Interviewer: The target is a copper-binding protein from Pseudomonadota, or possibly one domain of it: MLLFAGAAFAQSHQATGVVKRIDAAKGVVSLKHEAIKSLNWPGMTMDFNVRDPKLIVGVKPDQQVKFEFVEDKGRYVITSIR

The starting nanobody is: QVQLVESGGGSVQAGGSLRLSCVASGDTFSISAMGWFRQAPGKEREGVAALFTSTGDKYYADSVKGRFTVSLDNAKNTVYLQMNSLKPEDTALYYCAAGTRRGRPLVNPSSVAYWGQGTQVTVSA

Modelled complex:
């Protein structure tokens, strides 16, 4: 495979954490996540953007989740959450 | 432009405490995160503690969690680092840092838009 076709997409990062707050109107989920090695980030609580509201249907505060996100224009956007 | 001025460094014995302050001036409404990095002799500059100014959410390097507390006084544009239970390995030049890219945490030096000049903290055994 040659494709660096993945270079046409933002790098995806995988993480685990606990949902702390959901602001569906603003498309923001606050997550207390464990360290994220792909970014060399420690565990922290931070806001992530959710542009597709279907991703957070049924997601609740205090729920432990696994999620993926990308950096897009300076923001961290969730691409999957389960 | 933003200027950051640190104060509060000094020498203490292990187990002691210090409180660092950093006053931001200039175009401070552009600041989205504030915090602290440190650099020990022979080592790379590393993130210590920071917060997002909009939410107040704080984060810490594992090596300082439970011992250091970062806080912000918005009215004074001042970020603090309370350092308790200090250890010799905390000896370093401590830099105030500010970021302007919303949502981007101050973990790597490349995320920092503005640096202070640094204040020395020395912890003797």

Designer: All structures and binding outcomes here are computer predictions, not laboratory measurements.

Interviewer: Numbering sequentially along each chain, is the binder's Arg104Asp with Pro105Trp predicted to be worth keeping?

Designer: No, predicted binding declines sharply. In CDR3, Arg104 forms a salt bridge with target Glu71, and Pro105 nestles against target Trp41, Met44, Met46 and Tyr76. The mutant has no reliable pose. Aspartate could repel Glu71, and tryptophan could crowd proline's niche.

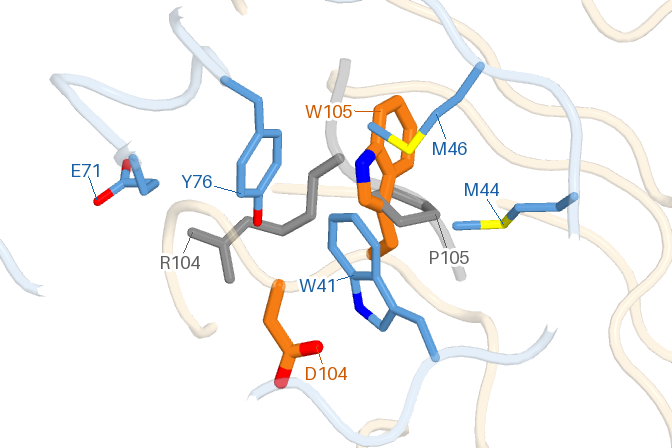
Pro105Trp and Arg104Asp near target Trp41, Met44, Met46, Glu71 and Tyr76, with old side chains gray, new ones orange and target residues blue. Dashes in these pictures mark polar contacts in a single prediction; some don't hold up in repeat predictions, and the text doesn't count them.

Interviewer: How does Tyr59Phe stack up against the reference, still the starting design?

Designer: Far behind in predicted binding. Tyr59, in CDR2, rests on target Met44, whereas the mutant cannot be placed with confidence. Only a hydroxyl is removed, and the contacts don't explain why that matters.

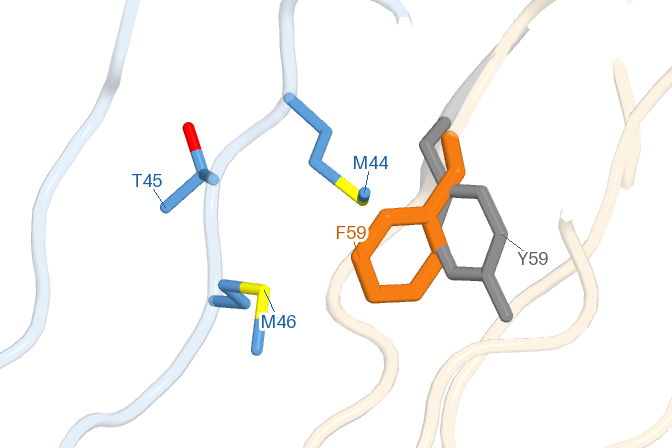
Tyr59Phe overlaid on the reference pose, beside target Met44, Thr45 and Met46.

Interviewer: Does Thr55Asn with Gly103Leu leave affinity intact?

Designer: No, predicted affinity drops. Thr55 in CDR2 grazes target Arg21 and Asp47, and Gly103 in CDR3 brushes target Met46 and Tyr76. The mutant's placement is uncertain. Leucine may restrict a loop that needs glycine's flexibility, though either mutation could be responsible.

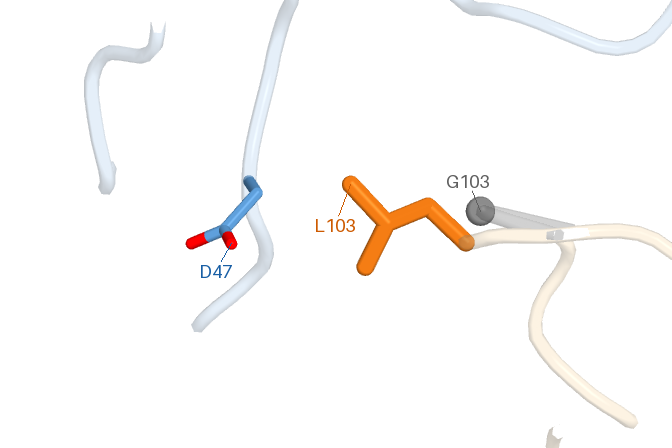
Gly103Leu overlaid on the reference pose, with target Asp47.

Interviewer: What is the expected affinity change for Lys58Thr?

Designer: An increase, making this the reference. Neither side chain at this CDR2 position touches the target consistently, but binder Phe52 gains contact with target Met44, and Tyr59 with target Pro42. Threonine suits extended backbones and may help position these neighbours.

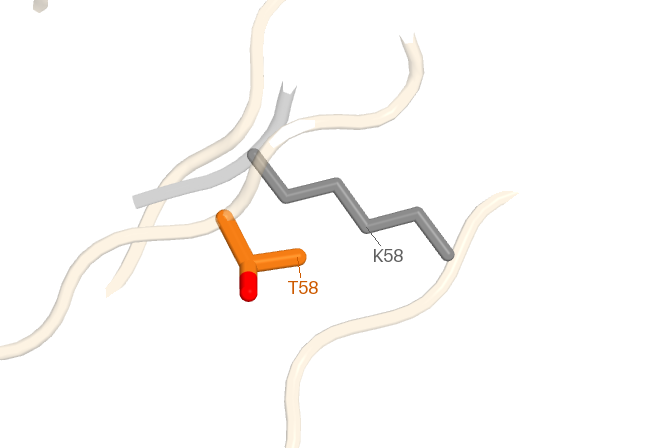
Lys58Thr, with no target residue close enough to draw.

Interviewer: Would Tyr59Trp be worth adopting?

Designer: No, modelled binding falls steeply. Tyr59 lies against target Pro42 and Met44, and with tryptophan no dependable pose emerges. The larger ring may be hard to accommodate in this version of CDR2.

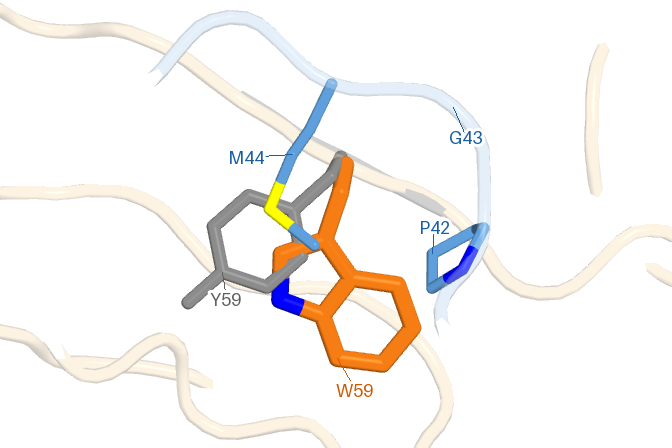
Tyr59Trp overlaid on the reference pose, near target Pro42, Gly43 and Met44.

Interviewer: Where does the combination of Tyr59Met, Arg102Gln and Val107Ile stand?

Designer: Well behind the reference in the predictions. It replaces the ring on target Pro42 and Met44, an arginine skimming target Gly74, and a CDR3 valine against target Trp41 and Pro42. No convincing complex forms. Methionine and isoleucine are hydrophobic too, so shape may matter, but the causes are entangled.

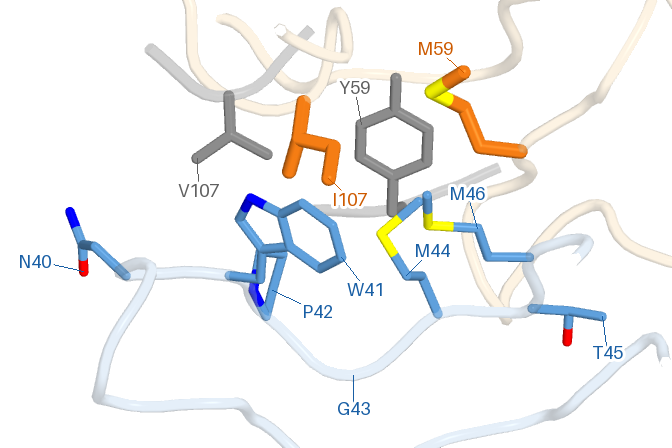
Val107Ile and Tyr59Met beside the target stretch from Asn40 to Met46.

Interviewer: Is affinity preserved with Asp57Asn and Tyr59Trp together?

Designer: Predicted affinity actually increases, and both enter the reference. Asn57 keeps aspartate's contact with target Thr45 and adds a hydrogen bond to its backbone. Trp59 covers target Pro42 and Met44 as tyrosine does, while binder Phe52 loses Met44. Since tryptophan alone fares badly, Asn57 appears to make it workable, perhaps by anchoring CDR2 with an amide that can donate a hydrogen bond.

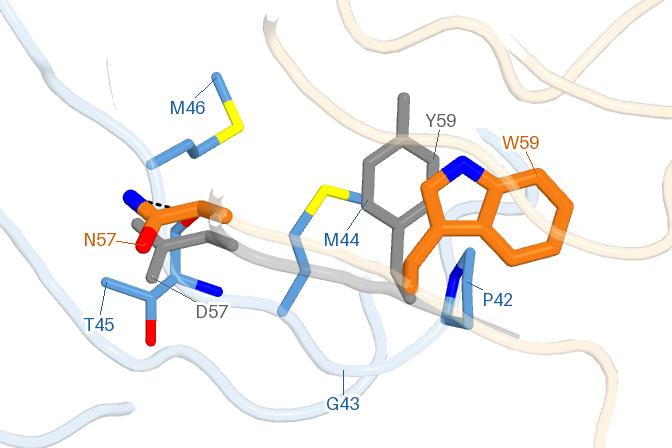
Tyr59Trp and Asp57Asn along target Pro42 to Met46.

Interviewer: What should we expect from Trp59Arg?

Designer: A large decrease in predicted affinity, with no trustworthy pose. A flexible, charged chain is probably a poor substitute for a broad ring on the nonpolar target Pro42 and Met44.

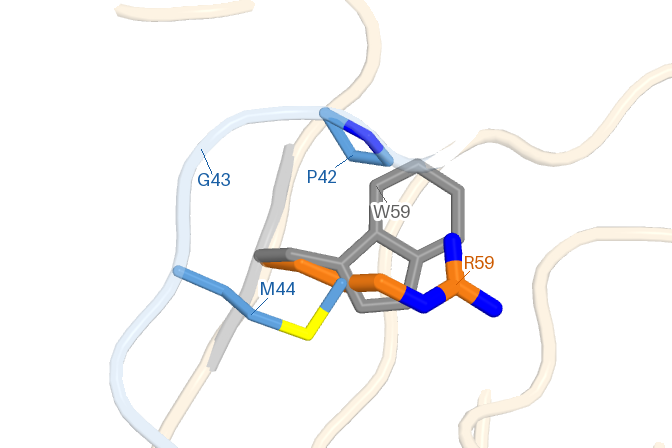
Trp59Arg overlaid on the reference pose, near target Pro42, Gly43 and Met44.

Interviewer: Would Thr58Ser, Arg102Asn and Pro105Gly be worth taking together?

Designer: No, computed binding declines severely, and the pose is unresolved. Thr58 only brushes target Met44, as Arg102 does target Gly74 and Arg75. Pro105 sits against target Trp41, Met44 and Met46, so I suspect glycine most: it removes that packing and loosens the loop.

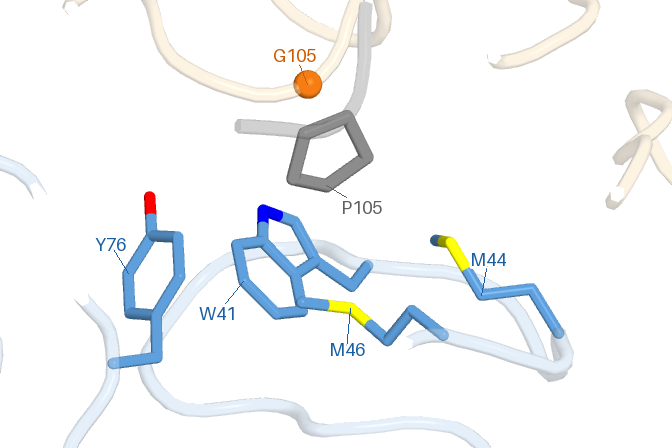
Pro105Gly overlaid on the reference pose, with target Trp41, Met44, Met46 and Tyr76.

Interviewer: How does a mutant with Arg102His, Gly103Arg and Asn108Arg compare?

Designer: It is predicted to trail far behind. Arg102 and Gly103 touch the target lightly, while Asn108 hydrogen-bonds to the backbone of target Leu39. The mutant finds no clear placement. Long arginines might crowd the space by target Met46 and Tyr76 or disrupt that bond.

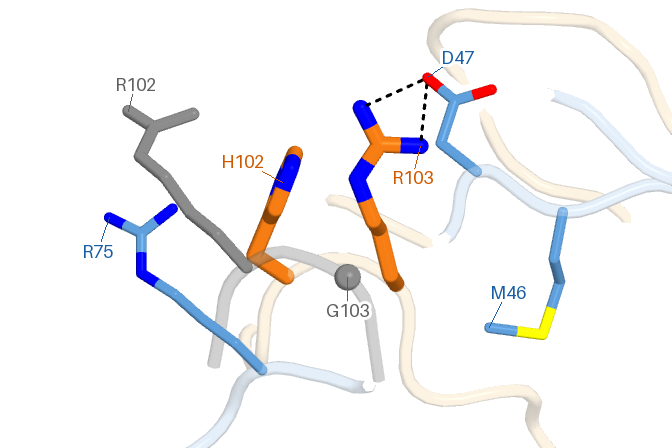
Gly103Arg and Arg102His near target Met46, Asp47 and Arg75.

Interviewer: Does affinity hold with Trp59Tyr and Arg104Gln?

Designer: No, it drops heavily in the prediction. Tyr59 still covers target Pro42 and Met44. But where Arg104 has a salt bridge to target Glu71 and a hydrogen bond to target Tyr76, glutamine merely grazes both. Binder Pro105 gains contact with Tyr76, while Asn108 loses its bond to target Leu39. The lost polar links plausibly hurt, though the smaller ring may contribute.

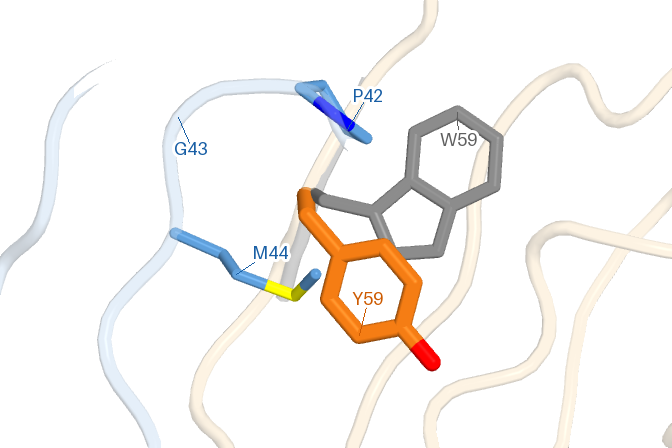
Trp59Tyr beside target Pro42, Gly43 and Met44.

Interviewer: What affinity change is expected for Ser32Lys?

Designer: None to speak of, so the reference stands. This CDR1 position has no lasting target contact with either residue. Binder Arg102 settles against target Arg75, without evident benefit.

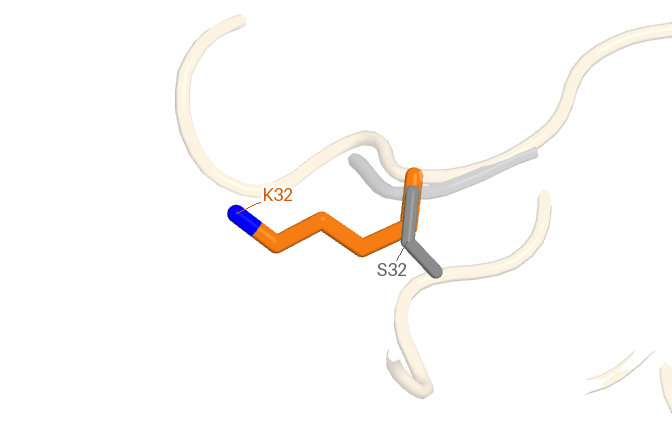
Ser32Lys, with no target residue near enough to show.

Interviewer: Are Trp59Tyr and Arg104Gln worth adopting if Arg101Lys joins them?

Designer: No, predicted binding is again much weaker, now without a credible pose. In the reference, Arg101 and Arg104 both pair with target Glu71. Lysine keeps the charge but not arginine's forked hydrogen-bonding group. The other mutations already fare badly, so its own effect is unclear.

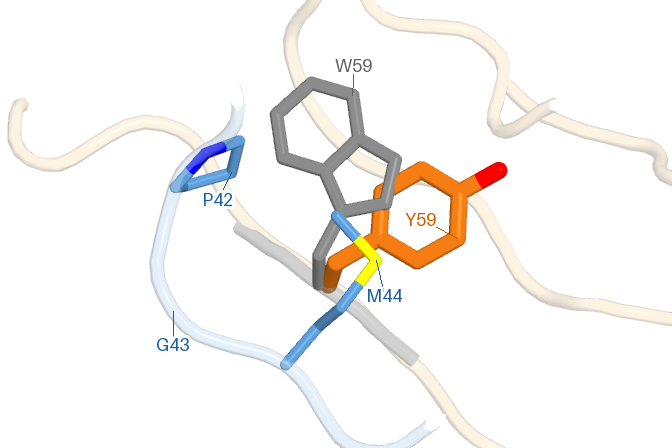
Trp59Tyr overlaid on the reference pose, by target Pro42, Gly43 and Met44.

Interviewer: How does Val107Ile alone measure up?

Designer: Far below the reference in modelled binding. Val107 fits against target Trp41 and Pro42, but the isoleucine mutant cannot be reliably positioned. One extra carbon seems too much, suggesting a tight fit.

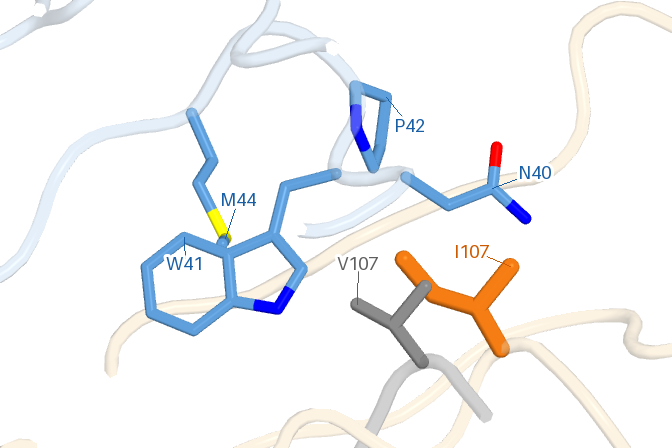
Val107Ile near target Asn40, Trp41, Pro42 and Met44.

Interviewer: Do Phe52Gly and Arg104Phe leave affinity intact?

Designer: No, computed affinity plunges. Gly52 gives up the packing on target Met46. Phe104 loses arginine's bonds to target Glu71 and Tyr76, only skimming the latter. The binder shifts, parting Asn57 from target Thr45 and Trp59 from target Pro42. New contacts of binder Thr55, Lys65 and Val107, with target Arg75, Thr45 and Met44 respectively, apparently cannot compensate.

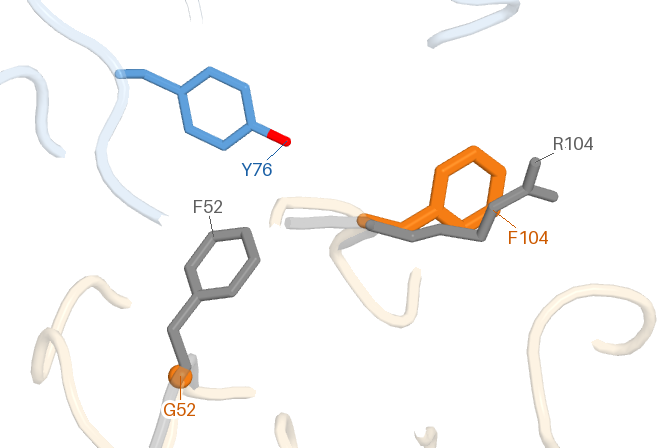
Arg104Phe and Phe52Gly with target Tyr76, the old binder overlaid on the new pose.

Interviewer: What is expected for Arg102Tyr, Arg104Asn and Ser111Asp?

Designer: An increase in predicted affinity, so this becomes the reference. Tyr102 lies against target Arg75, which arginine only grazes, and an aromatic ring should suit that positive neighbour better. Asn104 gives up the salt bridge to target Glu71 but keeps the hydrogen bond to target Tyr76. Position 111, also in CDR3, makes no stable contact either way, and binder Pro105 loses target Met46. No single mutation can be credited, but the salt bridge from 104 seems dispensable here.

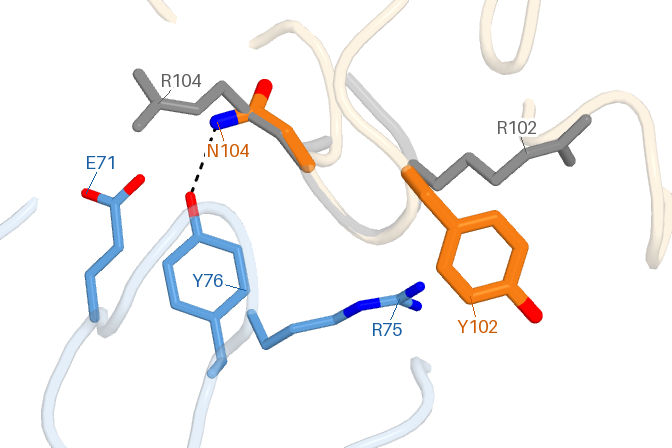
Arg104Asn and Arg102Tyr near target Glu71, Arg75 and Tyr76.

Interviewer: Would Tyr102Phe, Pro105Gly and Asn108Thr be worth keeping?

Designer: No, predicted binding declines greatly, leaving no believable pose. Phenylalanine retains a ring for target Arg75, but glycine removes the side chain against target Trp41 and Met44. Threonine may be too short for Asn108's hydrogen bonds to target Asn40 and the Leu39 backbone.

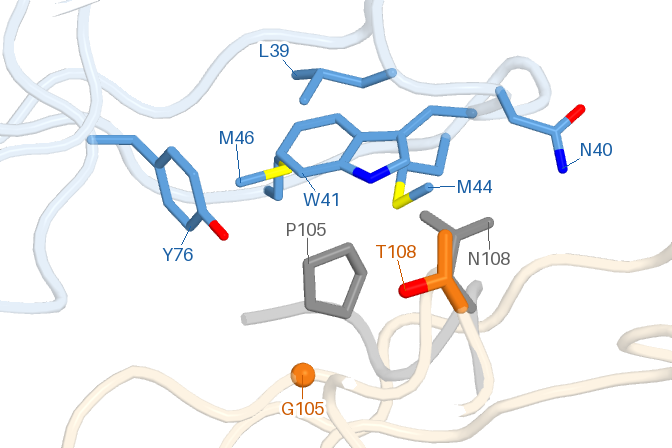
Pro105Gly and Asn108Thr overlaid on the reference pose, with target Leu39, Asn40, Trp41, Met44, Met46 and Tyr76.

Interviewer: Which design is best overall?

Designer: The one carrying Asp57Asn, Lys58Thr, Tyr59Trp, Arg102Tyr, Arg104Asn and Ser111Asp. It is predicted to bind far better than the start, with a confidently modelled interface: QVQLVESGGGSVQAGGSLRLSCVASGDTFSISAMGWFRQAPGKEREGVAALFTSTGNTWYADSVKGRFTVSLDNAKNTVYLQMNSLKPEDTALYYCAAGTRYGNPLVNPSDVAYWGQGTQVTVSA

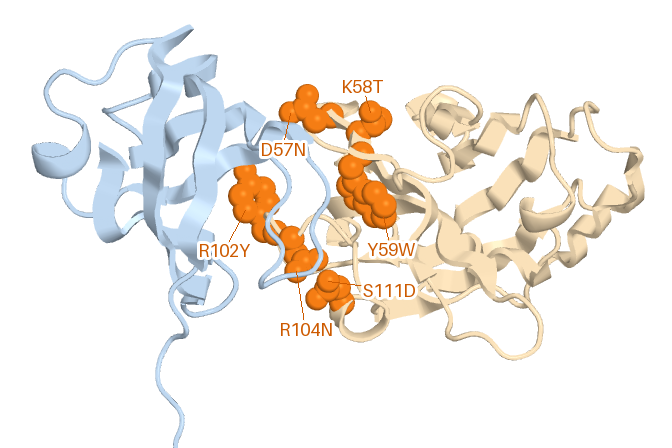
The final complex, with the target pale blue, the binder pale orange and side chains changed from the start as orange spheres.

Interviewer: What does this target want from a binder?

Designer: The predictions favor closely fitted cover for target Trp41, Pro42, Met44 and Met46: aromatic rings at binder positions 52 and 59, with compact Pro105 and Val107. Trp59 is favored in partnership with Asn57, which bonds to the target's Thr45 backbone, and Thr58 seems to help indirectly.

Around that patch, they favor Arg101 pairing with target Glu71, Tyr102 against target Arg75, a hydrogen bond from 104 to target Tyr76, and Asn108 reaching target Leu39 and Asn40.

They disfavor isoleucine at 107, and phenylalanine or arginine at 59. Mutants that replace Phe52, Gly103, Pro105 or Asn108 also fare poorly, though always alongside other mutations. Even conservative swaps can be costly in these predictions, and a side chain's value can depend on its neighbours.